Q: The site presents helices in which charged side chains lie among leucines, with a loop tryptophan nearby. How does a binder cover the greasy parts while satisfying the charges?

A: That is the problem for this nanobody, whose target is a putative 4-hydroxy-4-methyl-2-oxoglutarate aldolase from Actinomycetota. All structures and effects on binding here are a model's predictions, not measurements.

Q: Numbering runs sequentially along each chain, without an antibody scheme. The target is: MDRLGVLDSRIQAVWPGARVAGPALTIWTRAGDNLLIHQALTVVRPGDVIVVNGEGDESRALIGELIGGRAKARGCAGFVIDGAIRDAEGLGELGMPVFARAVTPAGPYKNGPGRMHETIAVGGVAVAPGDILIGDADGVVMVPQARAAEIADAAEAVLRKEDGMRAEIERGA

The starting nanobody is: QVQLVETGGGLVQPGGSLRLSCTASGFIFSKRIMTWYRQAPGKQRELVAVILRRDGYANYTDSVRGRFTISRDNTKNMVYLQMNSLKPEDTAVYYCNVNRSDSWGQGTQVTVSS

Modelled complex:
């Protein structure tokens, strides 16, 4: 059973050269509201990608450079937002990767409701907590957490074999 | 070309204070986000604080929040780091940077020892 992990093509990097890779911290929020994003910033771990179902709303920015600065200080790897953002230039200056459906200057509400740590839909793809988001100039792909672990284990095993072969060659002649 | 000169480091006892300064040139300072990083021997450079284009808009890593204050003077092209309640684990070479620049100054050594 194949899964299609490519997010809707309208979810794109908001500044040139943005790249993201990391496990999802998932959020659903009602359209135009960022209360749960503020809460996520208190629990985000270094390397996490904050992944937001903002209901695809393009009318109000859910984050800007103030939240981007807080995320940077917490070691957040980036954002993937099915919704809108602002301050794209400032986010680029921070080096905070952000992938979003739209860019708009209007600010958010901060009232909720929302949920965190649940499976959400983002760009038409189901994303569970801990699933890996990978984004670059071509868009965003989701890799299930279990699949990513298997790939990482296989890659590590290959590297150990290469190191052992290198050591044996150095002992020769 | 970006030039960054850090000063103000030194040897201080635990609980003491230091104020670091960074003089910046080669870019329009008031339009750029500035950061402080530090690097202890044998460790990777780590973020300490970030300040947006206006003074007062700052964020800190957990290890320094409440003890360190980043500030800037856009008329003098300077960024500062006030370090209070210093601990031995704050010992490092401190660097300022204009965000996303590959240009680094020589840094200023901060040593906190009893």
């Amino acid at each position: 059973m194949d899964r299609l992990g490519v997010l809707d093509s309208r979810i794109q990097a908001v500044w040139p050269g943005a790249r993201v890779a990391g496990p999802a911290l998932t959020i659903w929020t009602r359209a135009g509201d960022n209360l749960l994003i503020h809460q996520a910033l208190t629990v985000v771990r270094p390397g996490d990608v904050i992944v937001v179902n903002g209901e695809g709303d393009e009318s109000r920015a859910l984050i800007g450079e103030l939240i981007g600065g807080r995320a940077k200080a917490r070691g957040c790897a980036g954002f993937v937002i099915d919704g809108a953002i602002r301050d794209a230039e400032g986010l680029g200056e921070l080096g905070m990767p952000v992938f979003a459906r739209a860019v708009t200057p209007a600010g958010p509400y901060k009232n909720g409701p929302g949920r965190m740590h649940e499976t959400i839909a983002v760009g038409g793809v189901a994303v569970a907590p801990g699933d890996i988001l990978i984004g670059d100039a071509d868009g965003v792909v989701m890799v299930p957490q279990a699949r990513a672990a298997e790939i990482a284990d296989a890659a590590e095993a290959v590297l150990r074999k290469e190191d052992g072969m290198r050591a044996e060659i150095e002992r020769g002649a | 070309q970006v030039q960054l000169v850090e000063t103000g480091g030194g040897l201080v006892q635990p609980g003491g204070s230091l104020r670091l300064s960074c003089t910046a040139s080669g870019f329009i300072f008031s339009k750029r986000i500035m950061t402080w990083y530090r690097q202890a021997p044998g460790k990777q450079r780590e973020l300490v604080a970030v300040i947006l284009r206006r003074d007062g808009y700052a964020n800190y890593t957990d290890s320094v929040r409440g003890r360190f204050t980043i500030s800037r003077d856009n008329t003098k092209n300077m960024v500062y780091l006030q370090m209070n309640s210093l601990k031995p684990e704050d010992t490092a070479v401190y660097y300022c940077n204009v965000n996303r620049s590959d240009s680094w100054g020589q840094g200023t050594q901060v040593t906190v020892s009893s």

Where do they meet?

A: The binder's CDR1 and CDR3 gather around target Glu93 and Leu94, with CDR3 reaching Trp15 and Gly95. CDR2 lies along the target helix from Glu65 to Arg70, and the framework meets target Lys72 and Arg74. This design is the current lead until a round improves on it.

Q: In the first round, does p.Asn59Tyr + p.Arg100Phe make the binder stick better?

A: No, predicted binding is far worse. Binder Asn59 in CDR2 rests on target Gly69 and Arg70, and Arg100 in CDR3 on target Trp15 and Gly95. With aromatic rings at both positions, the model finds no convincing placement. The pair cannot tell us which mutation is responsible.

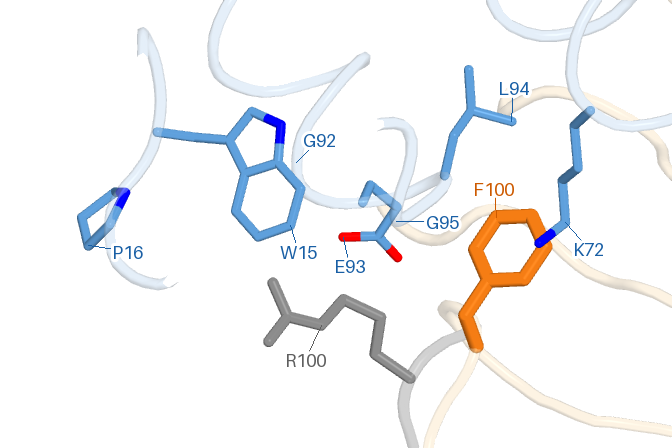
Binder p.Arg100Phe overlaid on the lead's pose near target Trp15 and Gly95, with the old side chain gray, the new one orange and target residues blue. Each close-up shows one of several predicted models, with close polar atoms joined by dashes; the text goes by what most predictions agree on, which may be fewer bonds.

Q: How does p.Asn59Tyr alone alter recognition?

A: Predicted recognition worsens sharply, again without a reliable pose. Asn59 lies close against the target helix at Gly69, where a tyrosine ring may not fit.

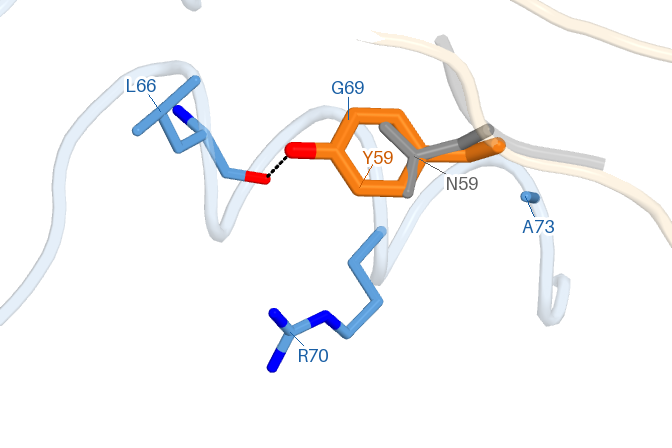
Binder p.Asn59Tyr beside target Gly69 and Arg70.

Q: What does p.Arg32Gln + p.Asn99Lys do to affinity?

A: It greatly reduces predicted affinity, and the docking becomes uncertain. Binder Arg32 in CDR1 forms a salt bridge with target Glu93, which neutral glutamine cannot do. Binder Asn99 in CDR3 hydrogen-bonds to the backbone of target Glu93 and Leu94, a job that may not suit a long lysine. Either change could account for the loss.

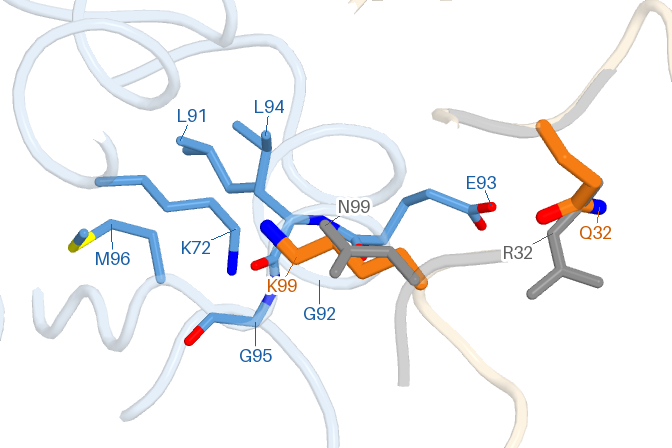
Binder p.Arg32Gln + p.Asn99Lys overlaid on the lead's pose near target Lys72, Glu93 and Leu94.

Q: Does p.Lys31Ile help it stick?

A: No, modelled binding is much worse, with no settled pose. Binder Lys31 in CDR1 only grazes target Glu93, so the contacts do not explain a loss this large.

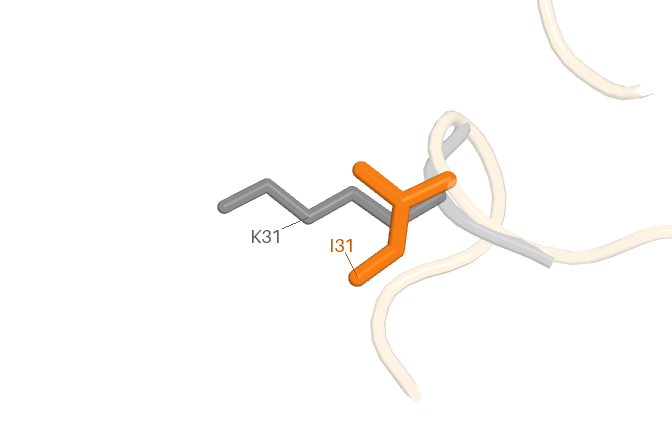
Binder p.Lys31Ile overlaid on the lead's pose, with no target residue close enough to draw.

Q: How does p.Arg53Gln affect recognition?

A: Predicted recognition is far poorer, and the binder can no longer be placed with confidence. Its Arg53 in CDR2 pairs with target Glu65. Glutamine is polar but uncharged, which suggests that the salt bridge matters.

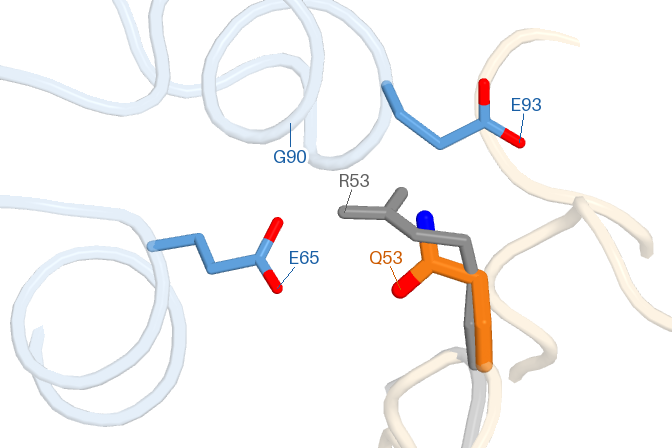
Binder p.Arg53Gln overlaid on the lead's pose near target Glu65 and Glu93.

Q: What happens to affinity with p.Ile33Tyr + p.Arg100His?

A: Computed affinity falls steeply, and no dependable complex emerges. Binder Ile33 in CDR1 nestles against target Glu93 and Leu94 while its backbone hydrogen-bonds to Glu93. Tyrosine may crowd that spot, and histidine may lack arginine's reach toward target Trp15, but their effects cannot be separated.

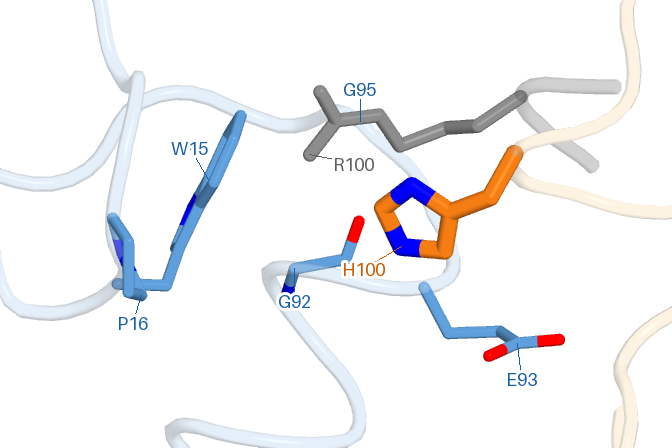
Binder p.Arg100His overlaid on the lead's pose near target Trp15 and Gly95.

Q: Does p.Ile33Lys tighten binding?

A: No, it is predicted to weaken it greatly, leaving the pose unresolved. Although acidic target Glu93 is nearby, Ile33 also covers target Leu94. A flexible, charged lysine is probably a poor substitute for that hydrophobic packing.

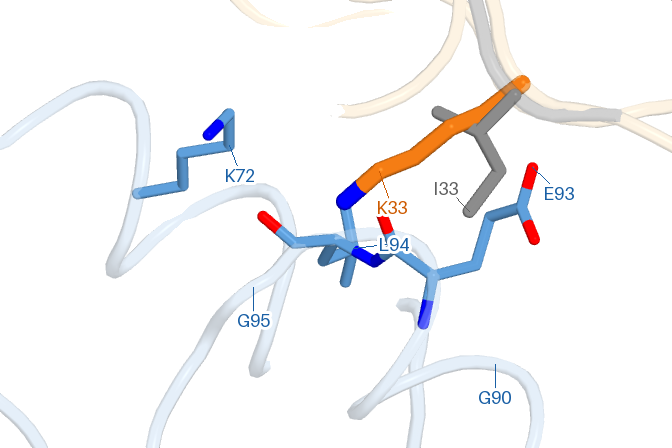
Binder p.Ile33Lys overlaid on the lead's pose near target Glu93 and Leu94.

Q: How does p.Ile33Thr change recognition?

A: Modelled recognition worsens. Threonine keeps the backbone hydrogen bond to target Glu93 and adds another bond to it, but loses the packing on Glu93 and Leu94. Binder Asn99 gains a hydrogen bond to target Lys72 and stops packing against Glu93. The new polar contacts apparently do not repay the lost nonpolar ones.

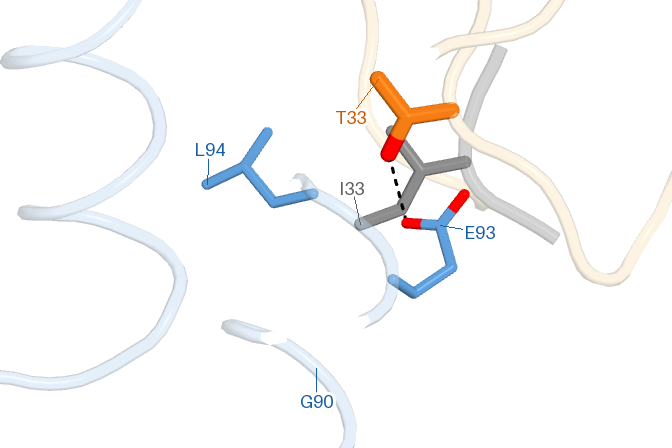
Binder p.Ile33Thr beside target Glu93 and Leu94.

Q: What does p.Asn59Ser do to affinity?

A: It raises predicted affinity. Where asparagine leans on target Gly69 and Arg70, serine hydrogen-bonds to the Arg70 backbone. Its short side chain seems to put a hydroxyl at the right distance from the helix. The Ser59 design becomes the current lead.

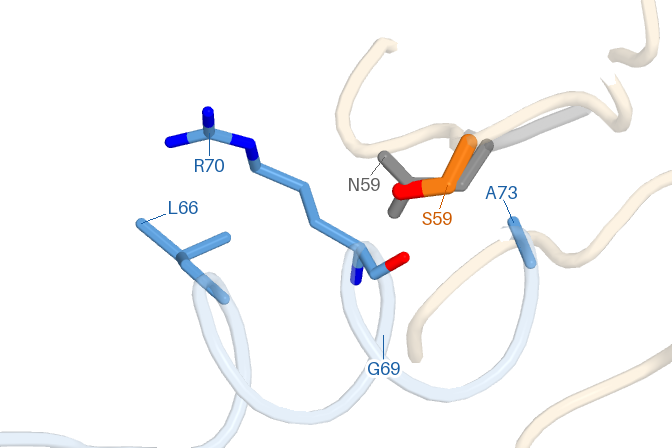
Binder p.Asn59Ser beside target Gly69 and Arg70.

Q: On that lead, does p.Asn99Asp improve sticking?

A: No, predicted binding is far worse, with no trustworthy pose. Aspartate has nearly asparagine's shape, but cannot donate the side-chain hydrogen bonds that Asn99 can offer the target backbone at Glu93 and Leu94. It also brings negative charge toward Glu93. Both plausibly hurt.

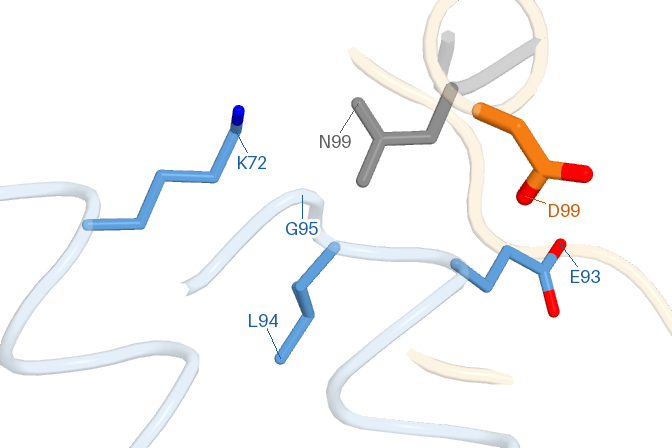
Binder p.Asn99Asp overlaid on the lead's pose near target Glu93 and Leu94.

Q: How does p.Ser59Asp alter recognition?

A: Predicted recognition worsens greatly. Aspartate touches target Arg70 and Ala73 and forms a salt bridge with Arg74, but the hydrogen bond to the Arg70 backbone disappears. Binder Asp62 in the framework also loses its own bridge to Arg74. The new charge pair thus seems merely to displace an existing one.

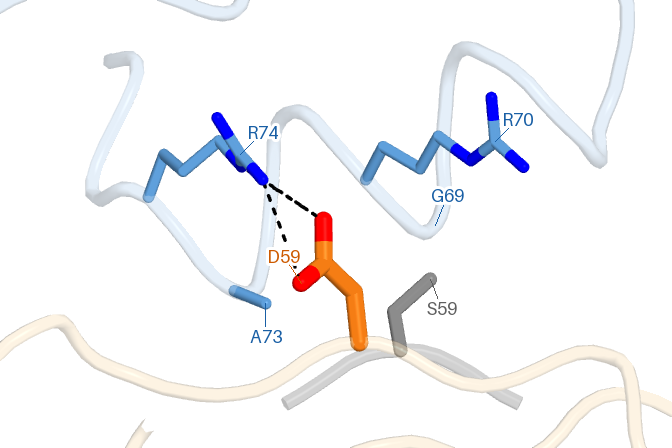
Binder p.Ser59Asp beside target Arg70, Ala73 and Arg74.

Q: What does p.Ile28Thr + p.Tyr57Asn do to affinity?

A: Computed affinity rises. Binder position 28 in CDR1 has no lasting target contact as either residue, and position 57 in CDR2 rests on target Leu66 as either. The contacts do not explain the gain, and neither mutation can be credited alone. Both join Ser59 in the current lead.

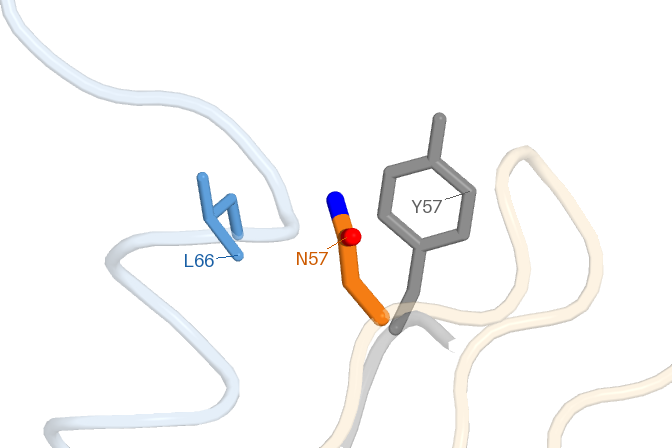
Binder p.Tyr57Asn beside target Leu66.

Q: Does p.Ile33Val make this lead stick better?

A: No, modelled binding is worse. Valine keeps the backbone bond to target Glu93 and the packing on Glu93 and Leu94, but its surroundings shift. Binder Arg53 loses a salt bridge that it makes to Glu93 in this lead, Ser59 loses packing on target Arg70, and Asn99 trades packing on Glu93 for a bond to the Leu94 backbone. Isoleucine's extra carbon may help seat the wider interface.

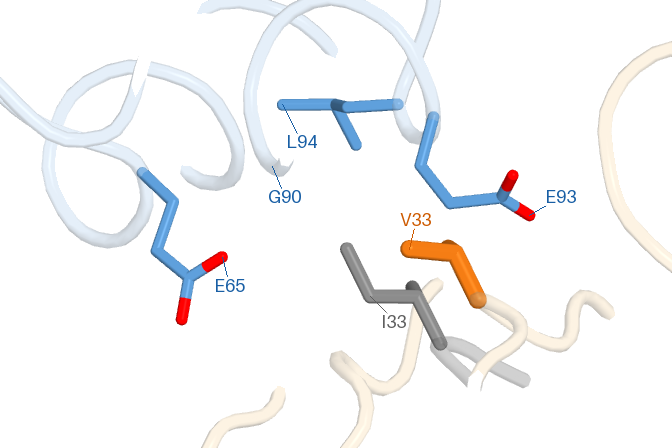
Binder p.Ile33Val beside target Glu93 and Leu94.

Q: How does p.Arg32Lys + p.Asn99Tyr affect recognition?

A: Predicted recognition is much worse, and the binder's placement is doubtful. Lysine retains the charge of Arg32 but lacks its broad guanidinium group for engaging target Glu93. Tyrosine puts a large ring where Asn99 bonds to the Glu93 backbone. The blame cannot be divided.

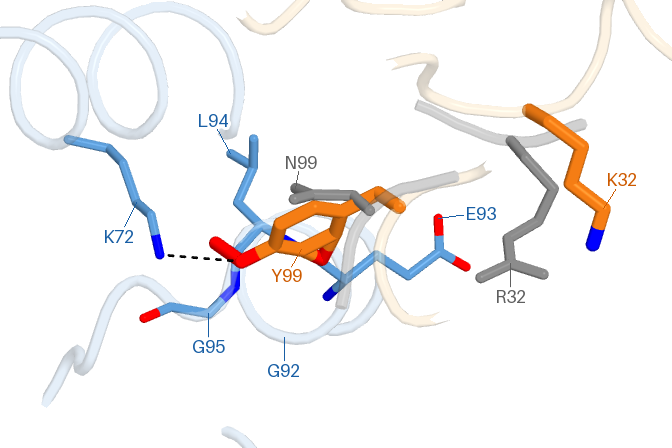
Binder p.Arg32Lys + p.Asn99Tyr beside target Glu93 and Leu94.

Q: What does the reversion p.Ser59Asn do to affinity?

A: It reduces predicted affinity. Asparagine again lies on target Gly69 and Arg70, without serine's hydrogen bond. Binder Val50 loses contact with target Lys72 and Arg100 with target Leu94, although Asn99 gains a bond to the Leu94 backbone. Serine's advantage therefore holds alongside Thr28 and Asn57.

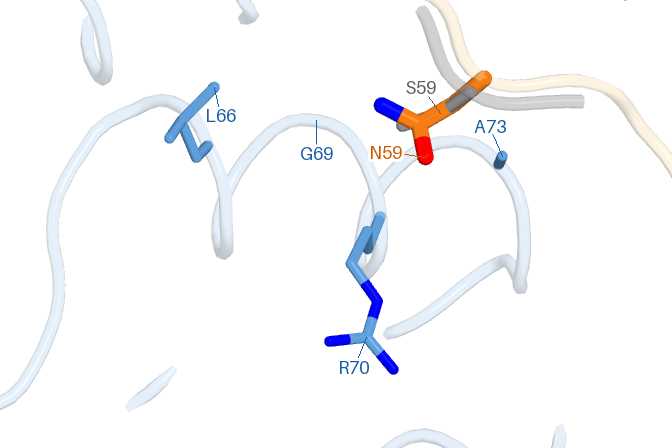
Binder p.Ser59Asn beside target Gly69 and Arg70.

Q: Does p.Arg54Phe + p.Arg100Leu strengthen binding?

A: No, predicted binding drops heavily, with no credible pose. Binder Arg54 in CDR2 has no stable target contact. Arg100 in this lead spreads over target Trp15, Glu93, Leu94 and Gly95 and hydrogen-bonds to the Gly92 backbone, which a leucine side chain cannot do. That makes it the likelier cause, though the pair also removes positive charge at position 54.

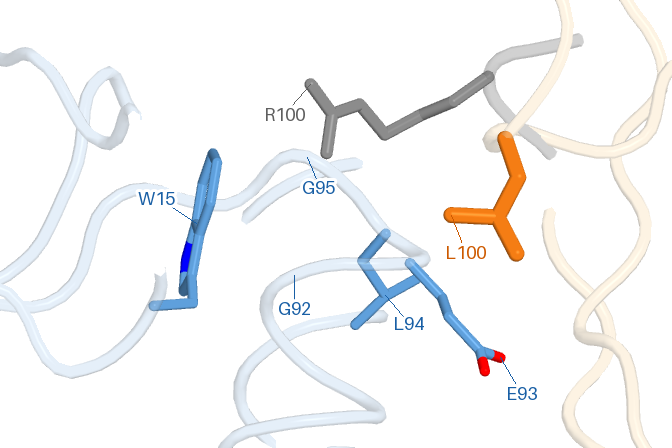
Binder p.Arg100Leu beside target Trp15, Gly92 and Glu93.

Q: How does p.Ser59Tyr change recognition?

A: Modelled recognition deteriorates badly, and no firm pose remains. Serine tucks against target Arg70 and bonds to its backbone. Tyrosine also carries a hydroxyl, but on a ring that is presumably too bulky here.

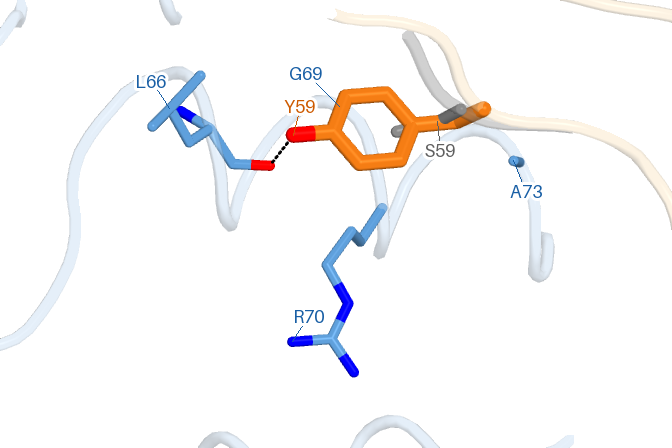
Binder p.Ser59Tyr beside target Gly69 and Arg70.

Q: Which design is best overall?

A: The one carrying p.Ile28Thr + p.Tyr57Asn + p.Asn59Ser. It is predicted to bind far better than the start, with a confidently modelled interface. Its sequence is: QVQLVETGGGLVQPGGSLRLSCTASGFTFSKRIMTWYRQAPGKQRELVAVILRRDGNASYTDSVRGRFTISRDNTKNMVYLQMNSLKPEDTAVYYCNVNRSDSWGQGTQVTVSS

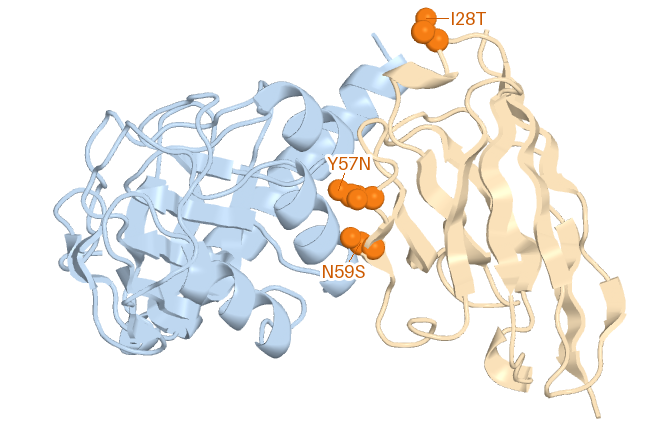
The final complex, with the target pale blue, the binder pale orange and side chains that differ from the start as orange spheres.

Q: What does this target want from a binder?

A: Around target Glu93 and Leu94, the predictions favor hydrophobic isoleucine at binder position 33 and a compact, neutral hydrogen-bond donor, asparagine, at 99. They favor arginine at 53 to pair with target Glu65 and Glu93. Binder Arg32 against Glu93 and Arg100 beside target Trp15 look worth keeping, though neither is changed alone.

Along the other helix, they favor a small serine at binder position 59 for the target's Arg70 backbone, leaving target Arg74 to binder Asp62. Thr28 and Asn57 are favored as a pair, and Lys31 is preferred to isoleucine despite its faint contact.

They disfavor bulk or negative charge at 59, negative charge at 99, a smaller or more polar residue at 33, and loss of the charge at 53. A new hydrogen bond or salt bridge is not enough here if it costs contacts already in place.